# Mutating a minibinder against a ThuA-like protein

The target is a ThuA-like domain-containing protein from the PVC group of bacteria; the sequence here may be one domain of it. Its binding site is a hydrophobic helical surface bordered by loops carrying charged residues.

Target sequence: MVIHCAMHTYREVNADGWREFQGVTSIKHEHKSNYPVKVVKPKHPVMKGMPSDWVTPKDELYIIQKLWPHATVLAISVSERDGREHPVIWVNEYFGTRVFGTTYGHADETFADPVFMNLLVQGFLWAVGKD

Starting 76-residue minibinder: MILYVWTEDEKGKAKTKELFSGYEFLGEEDNTLTFNLTTDEGESDLEMAQKVAQLIALLMSYARRTGTEFLMSVEN

Here is the predicted structure of the unmutated complex.
Amino acid sequence: MVIHCAMHTYREVNADGWREFQGVTSIKHEHKSNYPVKVVKPKHPVMKGMPSDWVTPKDELYIIQKLWPHATVLAISVSERDGREHPVIWVNEYFGTRVFGTTYGHADETFADPVFMNLLVQGFLWAVGKD
Amino acid sequence: MILYVWTEDEKGKAKTKELFSGYEFLGEEDNTLTFNLTTDEGESDLEMAQKVAQLIALLMSYARRTGTEFLMSVEN
């Protein structure tokens, strides 16, 4: 069983069905800002310990062109340029493999944020079936 | 648990081995480094996940500074 973490989503182990996931992270991003994160699935194990009102450190919002049909959005942020919502935390299951993903993590300040680091821990535990 | 770290960059491979030197290196195939993630005596899965997340944070900081690409996955 292989777990794919999408913290930097270029170059998957298998290029076929996973290429389009990489296309989401390579398309565009907008400026760094403090982005509020709206939790849409608060009971999912990955979201354990996520506050309802978390705002990122100065980080980049990635513009999502496509969401895969089997992906489940856990949280969104809103573009400051056009007001559109974008998935920023999600999970997927692909042939029995759990995938955890986030598009945040494009600043050292984000990796210094204990809320973000807890998200990585919960995503890791969920992805290996130890949630 | 098995950690896979893919990169095409030889310096990136060296950085990965440095950061994950506390875990057993299982080898490299097709630009993919493999490590056996095992808990230390008395360490919980949660405590190991916290350590690994910190190592991932350091590798991603390296990636941002150098423009190096990494893919990572973990399995049970």
């Amino acid at each position: 069983m292989v777990i794919h973490c999408a913290m930097h989503t270029y170059r998957e182990v298998n290029a076929d069905g996973w290429r389009e996931f990489q296309g989401v992270t390579s398309i565009k991003h907008e400026h760094k800002s403090n982005y509020p994160v709206k939790v849409v699935k608060p009971k999912h194990p990955v979201m354990k310990g996520m506050p309802s009102d978390w705002v990122t450190p100065k980080d980049e919002l990635y513009i999502i062109q496509k969401l895969w049909p089997h992906a489940t959005v856990l949280a969104i942020s809103v573009s400051e340029r056009d007001g559109r919502e974008h998935p920023v935390i999600w999970v997927n299951e692909y042939f029995g493999t759990r995938v955890f993903g986030t598009t945040y993590g494009h600043a050292d300040e984000t990796f210094a944020d204990p809320v973000f680091m807890n998200l990585l821990v919960q995503g890791f535990l969920w992805a290996v079936g130890k949630d | 648990m098995i950690l896979y770290v893919w990169t095409e960059d030889e310096k990136g491979k060296a950085k990965t081995k440095e950061l994950f030197s506390g875990y057993e290196f299982l080898g490299e195939e097709d630009n993919t480094l493999t490590f056996n993630l095992t808990t230390d005596e008395g360490e919980s899965d949660l405590e190991m996940a916290q350590k690994v997340a910190q190592l991932i944070a350091l590798l991603m900081s390296y990636a941002r500074r150098t423009g190096t690409e990494f893919l990572m996955s973990v399995e049970n």

All structures and binding outcomes here are computer predictions, not measurements.

The binder lays its second helix across target F111, M117, V121, F124 and L125. Near opposite ends of that helix, D45 forms a salt bridge with target K130 and R64 forms one with target D108. Binder M1 and V74 close around target F124 and V128. Each step mutates the running best, which is initially this design.

## Step 1: M60→N

With M60→N, predicted affinity falls. Both side chains reach target F111 from the second helix, but binder R64 loses its contact with that ring. A polar amide is probably a poorer partner for phenylalanine than methionine is, and M60 stays.

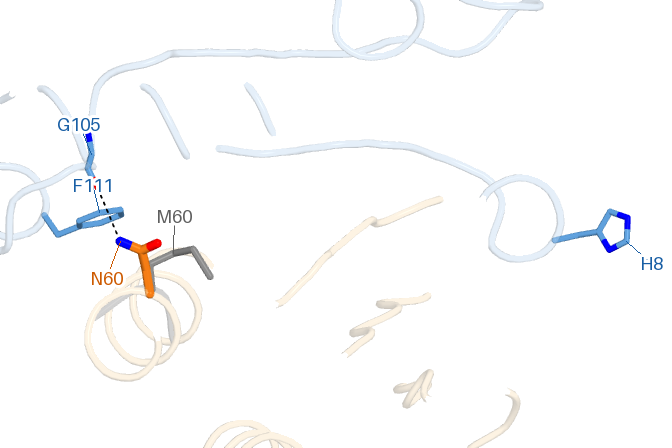
M60→N near target H8, G105 and F111, with the old side chain gray, the new one orange and target residues blue. These views use one predicted model apiece and draw its polar contacts as dashes; the discussion ignores those that don't recur across predictions.

## Step 2: F25→L

F25→L is predicted to be neutral. Neither hydrophobic side chain makes a lasting target contact from this loop, which may explain the indifference. The mutation is not kept.

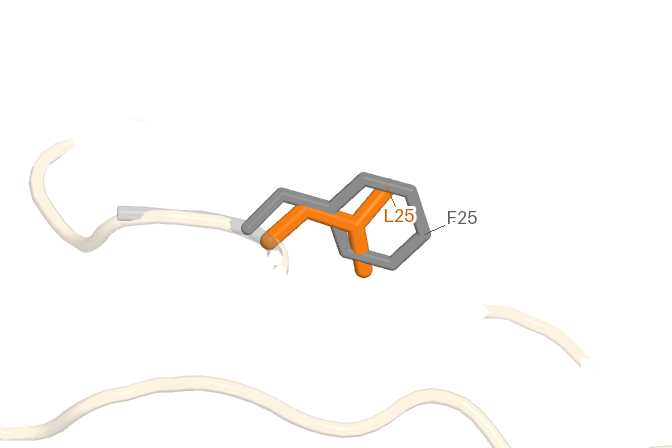
F25→L, with no target residue near enough to draw.

## Step 3: S73→T

S73→T leaves predicted affinity about the same. Serine in the fourth strand has no stable target contact, and threonine only grazes target M1 and F21, so its extra methyl group seems to add little. S73 remains.

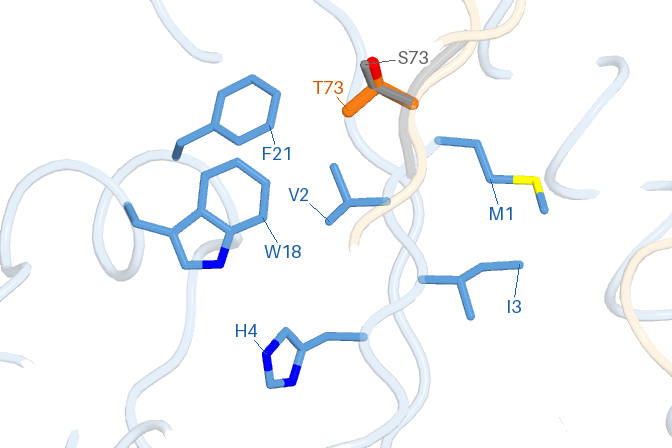
S73→T beside target M1, H4, W18 and F21.

## Step 4: L33→I, G42→P and A63→K

Together, L33→I, G42→P and A63→K are predicted to improve binding. They lie in the third strand, a loop and the second helix, respectively, and none engages the target before or after.

The binder nevertheless shifts. Its M48 meets target F124, its S73 rests against target H4, and its V74 forms a backbone hydrogen bond with that histidine. Binder L37 and L71 give up their packing against target F124 and Y10, respectively. The benefit appears indirect and cannot be assigned to one mutation. All three enter the running best.

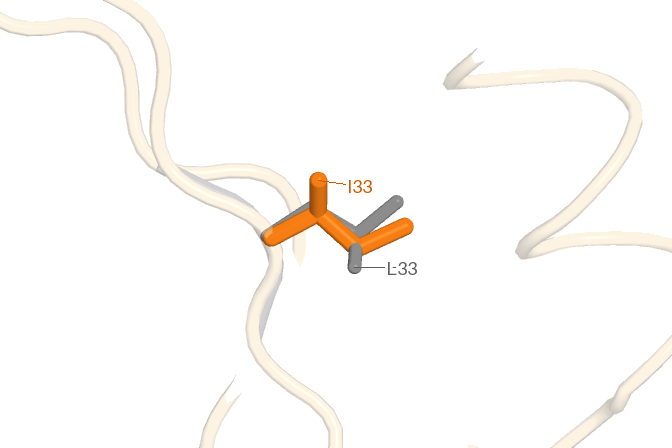
L33→I, with no target residue in range.

## Step 5: T66→D

T66→D is predicted to be deleterious. Neither residue touches the target steadily from the second helix, yet the binder moves. Its L37 regains target F124, but S73 leaves target H4 and V74 loses backbone hydrogen bonds to target H4 and A6. Loosening this strand may account for the result, though the contacts do not show how aspartate causes it. T66 is retained.

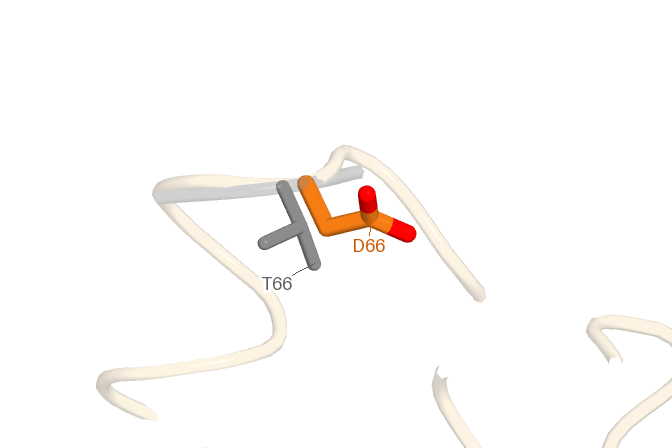
T66→D, with no target residue nearby.

## Step 6: F25→L, E29→K and T66→D

The design with F25→L, E29→K and T66→D is predicted to bind more weakly and is dropped. All three positions, including 29 in the second strand, stay outside the interface. The binder shifts and loses the same S73 and V74 contacts as in step 5, so T66→D is a plausible cause.

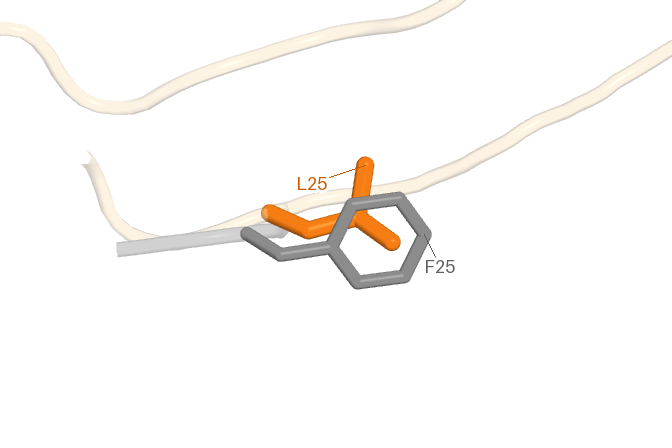
F25→L, too far from the target for its residues to appear.

## Step 7: Q50→R, Q54→T and E75→R

Predicted affinity falls with Q50→R, Q54→T and E75→R. In the second helix, position 50 still lies against target V121 and position 54 still brushes target M117. In the fourth strand, position 75 trades a faint contact with target C5 for packing against target M1. The binder shifts, again losing its strand contacts with target H4 and A6, which may be the real cost. None of the three is kept.

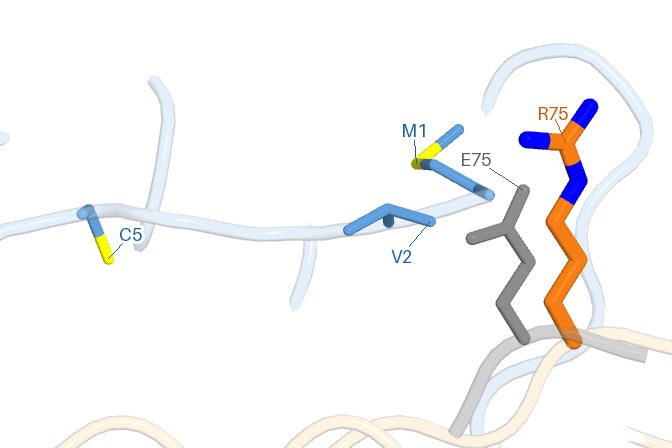
E75→R near target M1, V2 and C5.

## Step 8: A53→I

Predicted affinity rises with A53→I. From the second helix, alanine scarcely reaches target M117, L120 and V121, whereas isoleucine fits against all three and F124 as well. The larger branched side chain probably fills hydrophobic space that a methyl group leaves empty. Here a single mutation earns the credit, and I53 joins the running best.

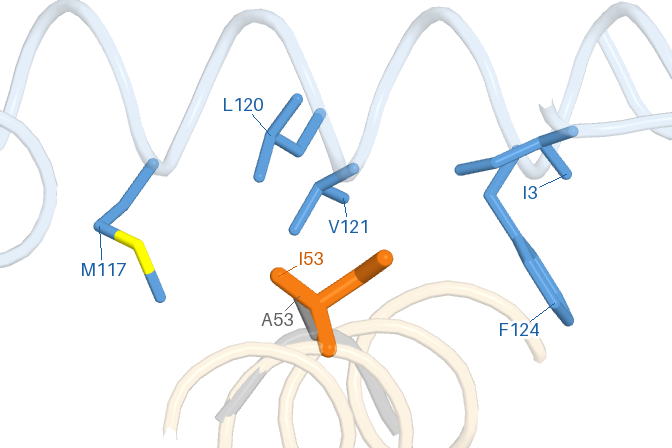
A53→I among target M117, L120, V121 and F124.

## Step 9: V74→F

V74→F makes no clear difference to predicted binding. Valine in the fourth strand contacts target F124 and V128. Phenylalanine keeps F124, exchanges V128 for target I3, and makes backbone hydrogen bonds with target H4 and A6. However, binder V52 loses target F124, so gains and losses may cancel. V74 stays.

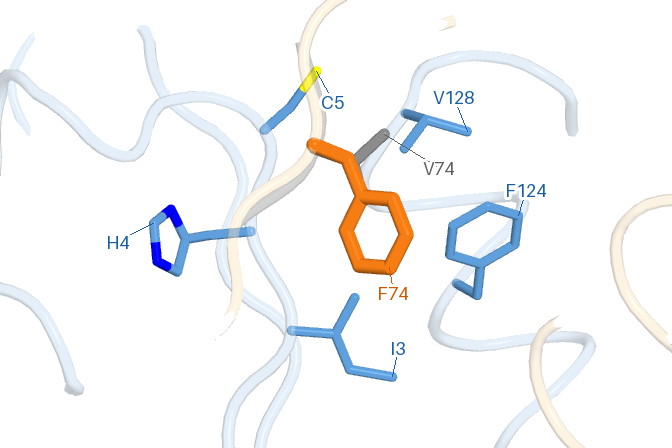
V74→F beside target I3, H4, F124 and V128.

## Step 10: I2→K, I33→L and I53→A

The combination of I2→K, I33→L and I53→A is inferior by the score and is discarded. Strand positions 2 and 33 remain off the interface, while alanine at 53 surrenders isoleucine's close fit to the target helix. Binder M1 also loses target F124, although S61 gains a hydrogen bond to target D108. Step 8 makes I53→A a likely contributor.

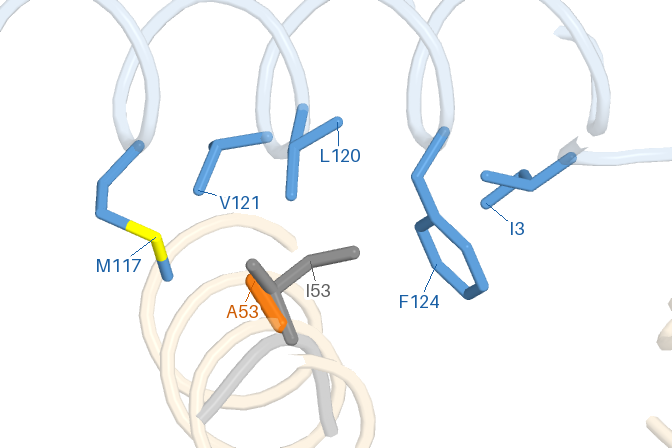
I53→A facing target M117, L120, V121 and F124.

## Step 11: L37→E

L37→E is predicted to impair binding. This loop leucine lightly touches target F124, while glutamate has no steady partner. Binder M48 also replaces M1 against target K130. A charge may be poorly tolerated at the rim of the hydrophobic patch, even where direct contact is slight. L37 is retained.

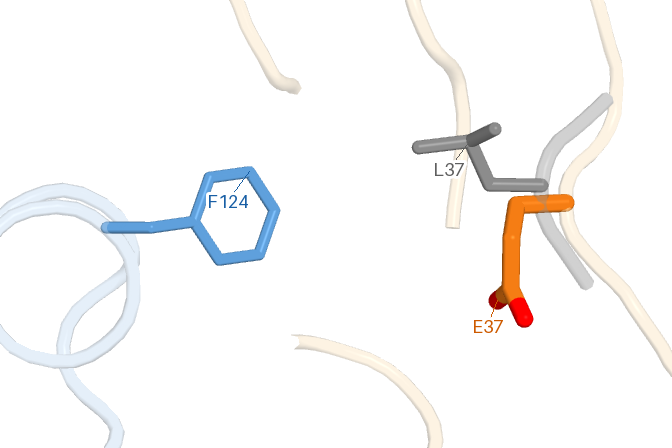
L37→E near target F124.

## Step 12: T38→I, I53→A and K63→A

With T38→I, I53→A and K63→A, predicted affinity falls sharply. Position 53 again loses its hydrophobic packing, and the binder shifts, with S61 gaining a hydrogen bond to target D108. Loop position 38 and helix position 63 have no target partner in either form, so the contacts do not explain why the loss exceeds that in step 10. The running best stands.

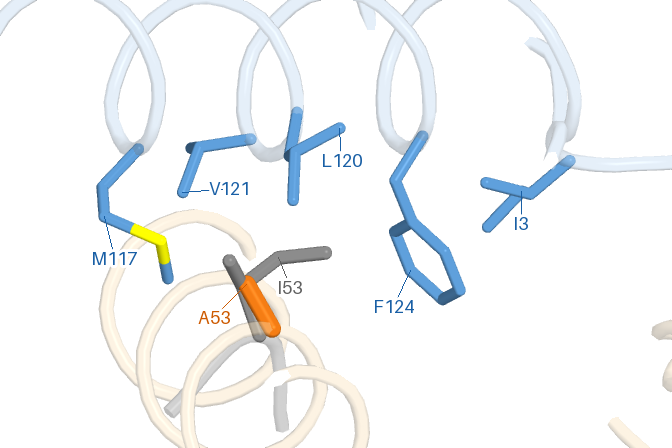
I53→A opposite target I3, M117, L120, V121 and F124.

## Step 13: M48→S, Q54→I and M72→S

M48→S, Q54→I and M72→S are jointly predicted to be deleterious and are not kept. Serine at 48 in the second helix loses methionine's contact with target F124, and binder M1 separates from target K130. Position 54 still skims target M117, while strand position 72 moves its glancing contact from target V2 to H4. Reduced cover of the F124 ring is one plausible explanation.

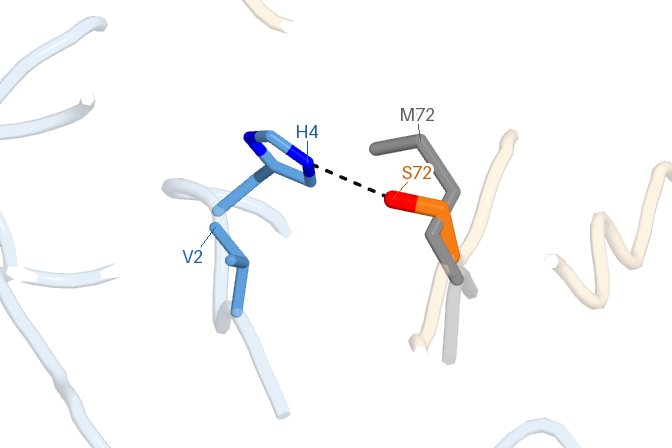
M72→S near target V2 and H4.

## Step 14: E75→F

E75→F is predicted to be neutral. Glutamate hardly reaches target C5, whereas phenylalanine lies against target T97, and binder M48 gains target K130. These extra contacts at the margin apparently contribute little, and E75 remains.

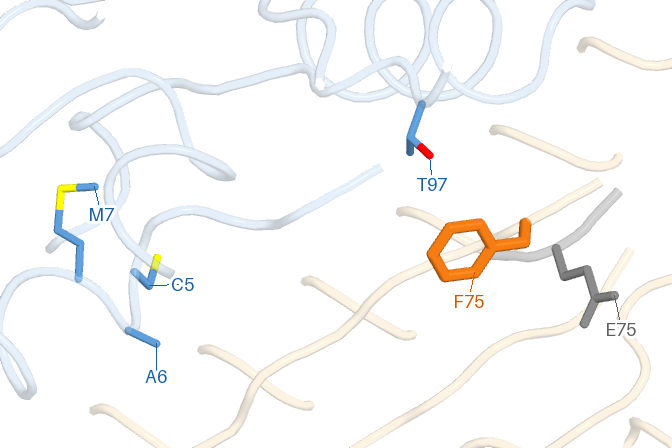
E75→F beside target C5, A6, M7 and T97.

## Step 15: S73→Q

Predicted affinity holds roughly level with S73→Q. Serine's packing against target H4 gives way to a faint glutamine contact with target M1. Together with step 3, this suggests that the position tolerates several polar side chains. The running best keeps serine.

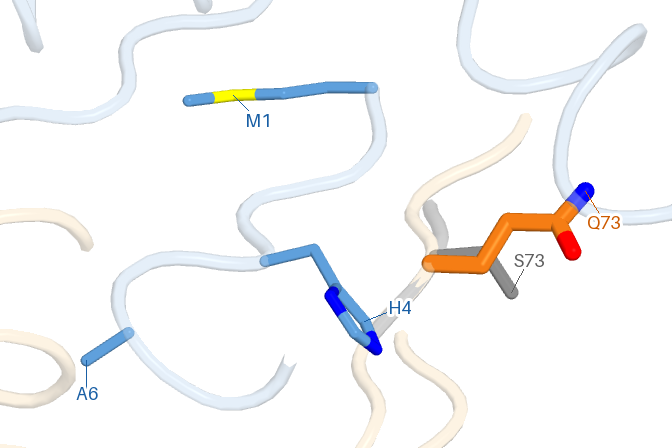
S73→Q near target M1, H4 and A6.

## Step 16: A49→S, Q54→D and A57→V

The variant carrying A49→S, Q54→D and A57→V is predicted to bind more weakly and is set aside. These helix positions keep their target partners: F124 and L125 for 49, M117 marginally for 54, and F111 and M117 for 57.

However, the binder shifts. Its M48 gains target K130, but Q50 loses target V121, I53 loses target M117, and R64 loses its hydrogen bond to the backbone of target G105. Enlarging two closely packed alanines may displace the helix, although the new aspartate could also contribute.

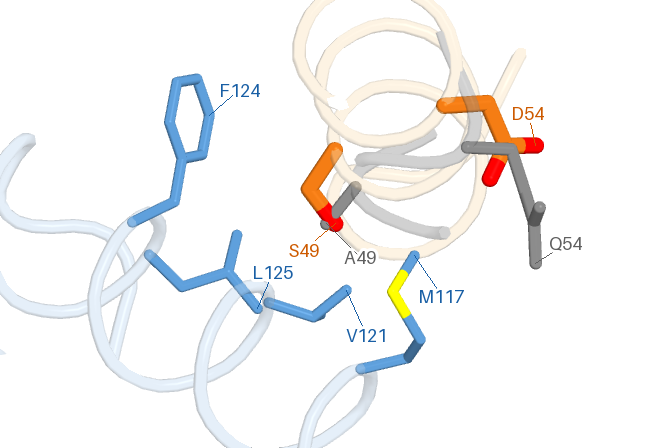
A49→S and Q54→D along target M117, V121, F124 and L125.

## Step 17: M1→E, R64→I and V74→F

As a set, M1→E, R64→I and V74→F are predicted to impair binding and are rejected. At the binder's N terminus, glutamate replaces methionine's packing against target F124, V128 and K130 with a salt bridge to that lysine. Isoleucine at 64 retains target H106, A107 and F111, but cannot supply arginine's salt bridge to D108 or hydrogen bond to G105. Binder S61 gains a hydrogen bond to target D108.

Binder F74 behaves much as in step 9, though it now keeps target V128. Since V74→F alone is predicted to be neutral, the cost probably lies at position 1, position 64 or both.

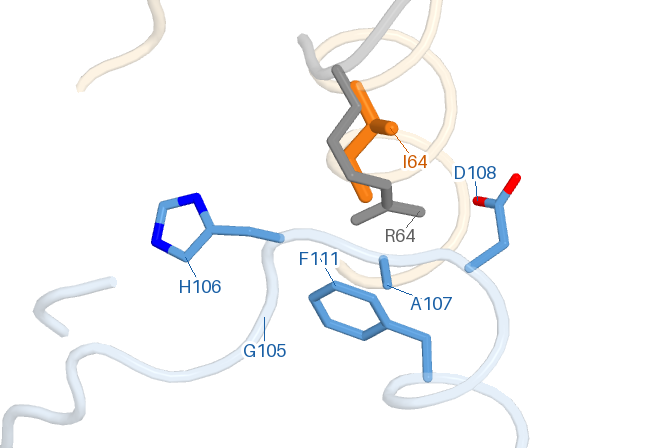
R64→I beside target G105, H106, A107, D108 and F111.

## Step 18: M1→G, I56→L and M72→Q

Predicted affinity falls steeply with M1→G, I56→L and M72→Q. Glycine, lacking a side chain, loses methionine's contacts with target F124, V128 and K130. Helix position 56 stays off the interface, and position 72 exchanges a light touch on target V2 for similar ones on target M1 and I3. Losing binder M1 is the most visible explanation, but its effect is not isolated. None is carried forward.

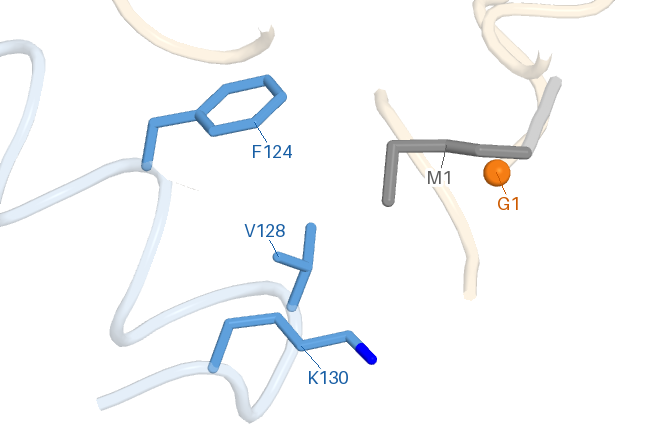
M1→G near target F124, V128 and K130.

## The final design and what the target wants

The overall best comes from step 8. It carries L33→I, G42→P, A53→I and A63→K, and is predicted to bind far more tightly than the starting design, with a confidently modelled interface.

Final sequence: MILYVWTEDEKGKAKTKELFSGYEFLGEEDNTITFNLTTDEPESDLEMAQKVIQLIALLMSYKRRTGTEFLMSVEN

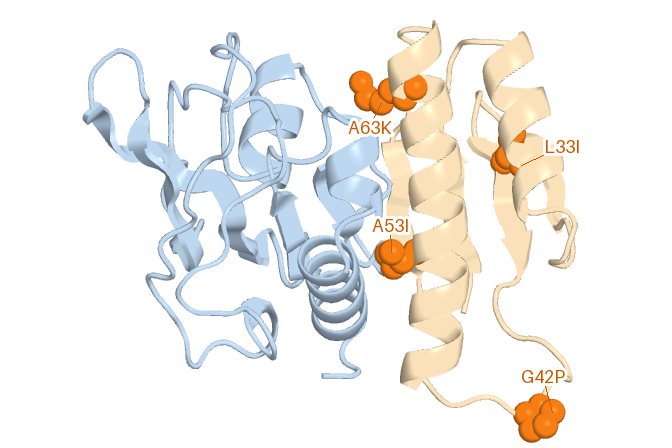
The final complex, with the target pale blue, the binder pale orange and side chains that differ from the start as orange spheres.

The predictions favor a helix with a closely fitted hydrophobic face. Binder position 53 benefits from a large aliphatic residue against target M117, L120, V121 and F124, and methionine suits position 60 beside target F111. Nonpolar binder residues M1, M48, V52 and V74 surround target F124, while small alanines appear suitable at 49 and 57. Complementary charges flank this core, pairing binder D45 with target K130 and binder R64 with target D108.

The predictions also favor keeping binder I33, P42 and K63 as a group, and tolerate some variation at 73 to 75. They disfavor asparagine at 60, acidic residues at 37 and 66, and alanine at 53. Less certainly, because the evidence comes from combined mutations, they argue against removing the methionines at 1 and 48 or the arginine at 64.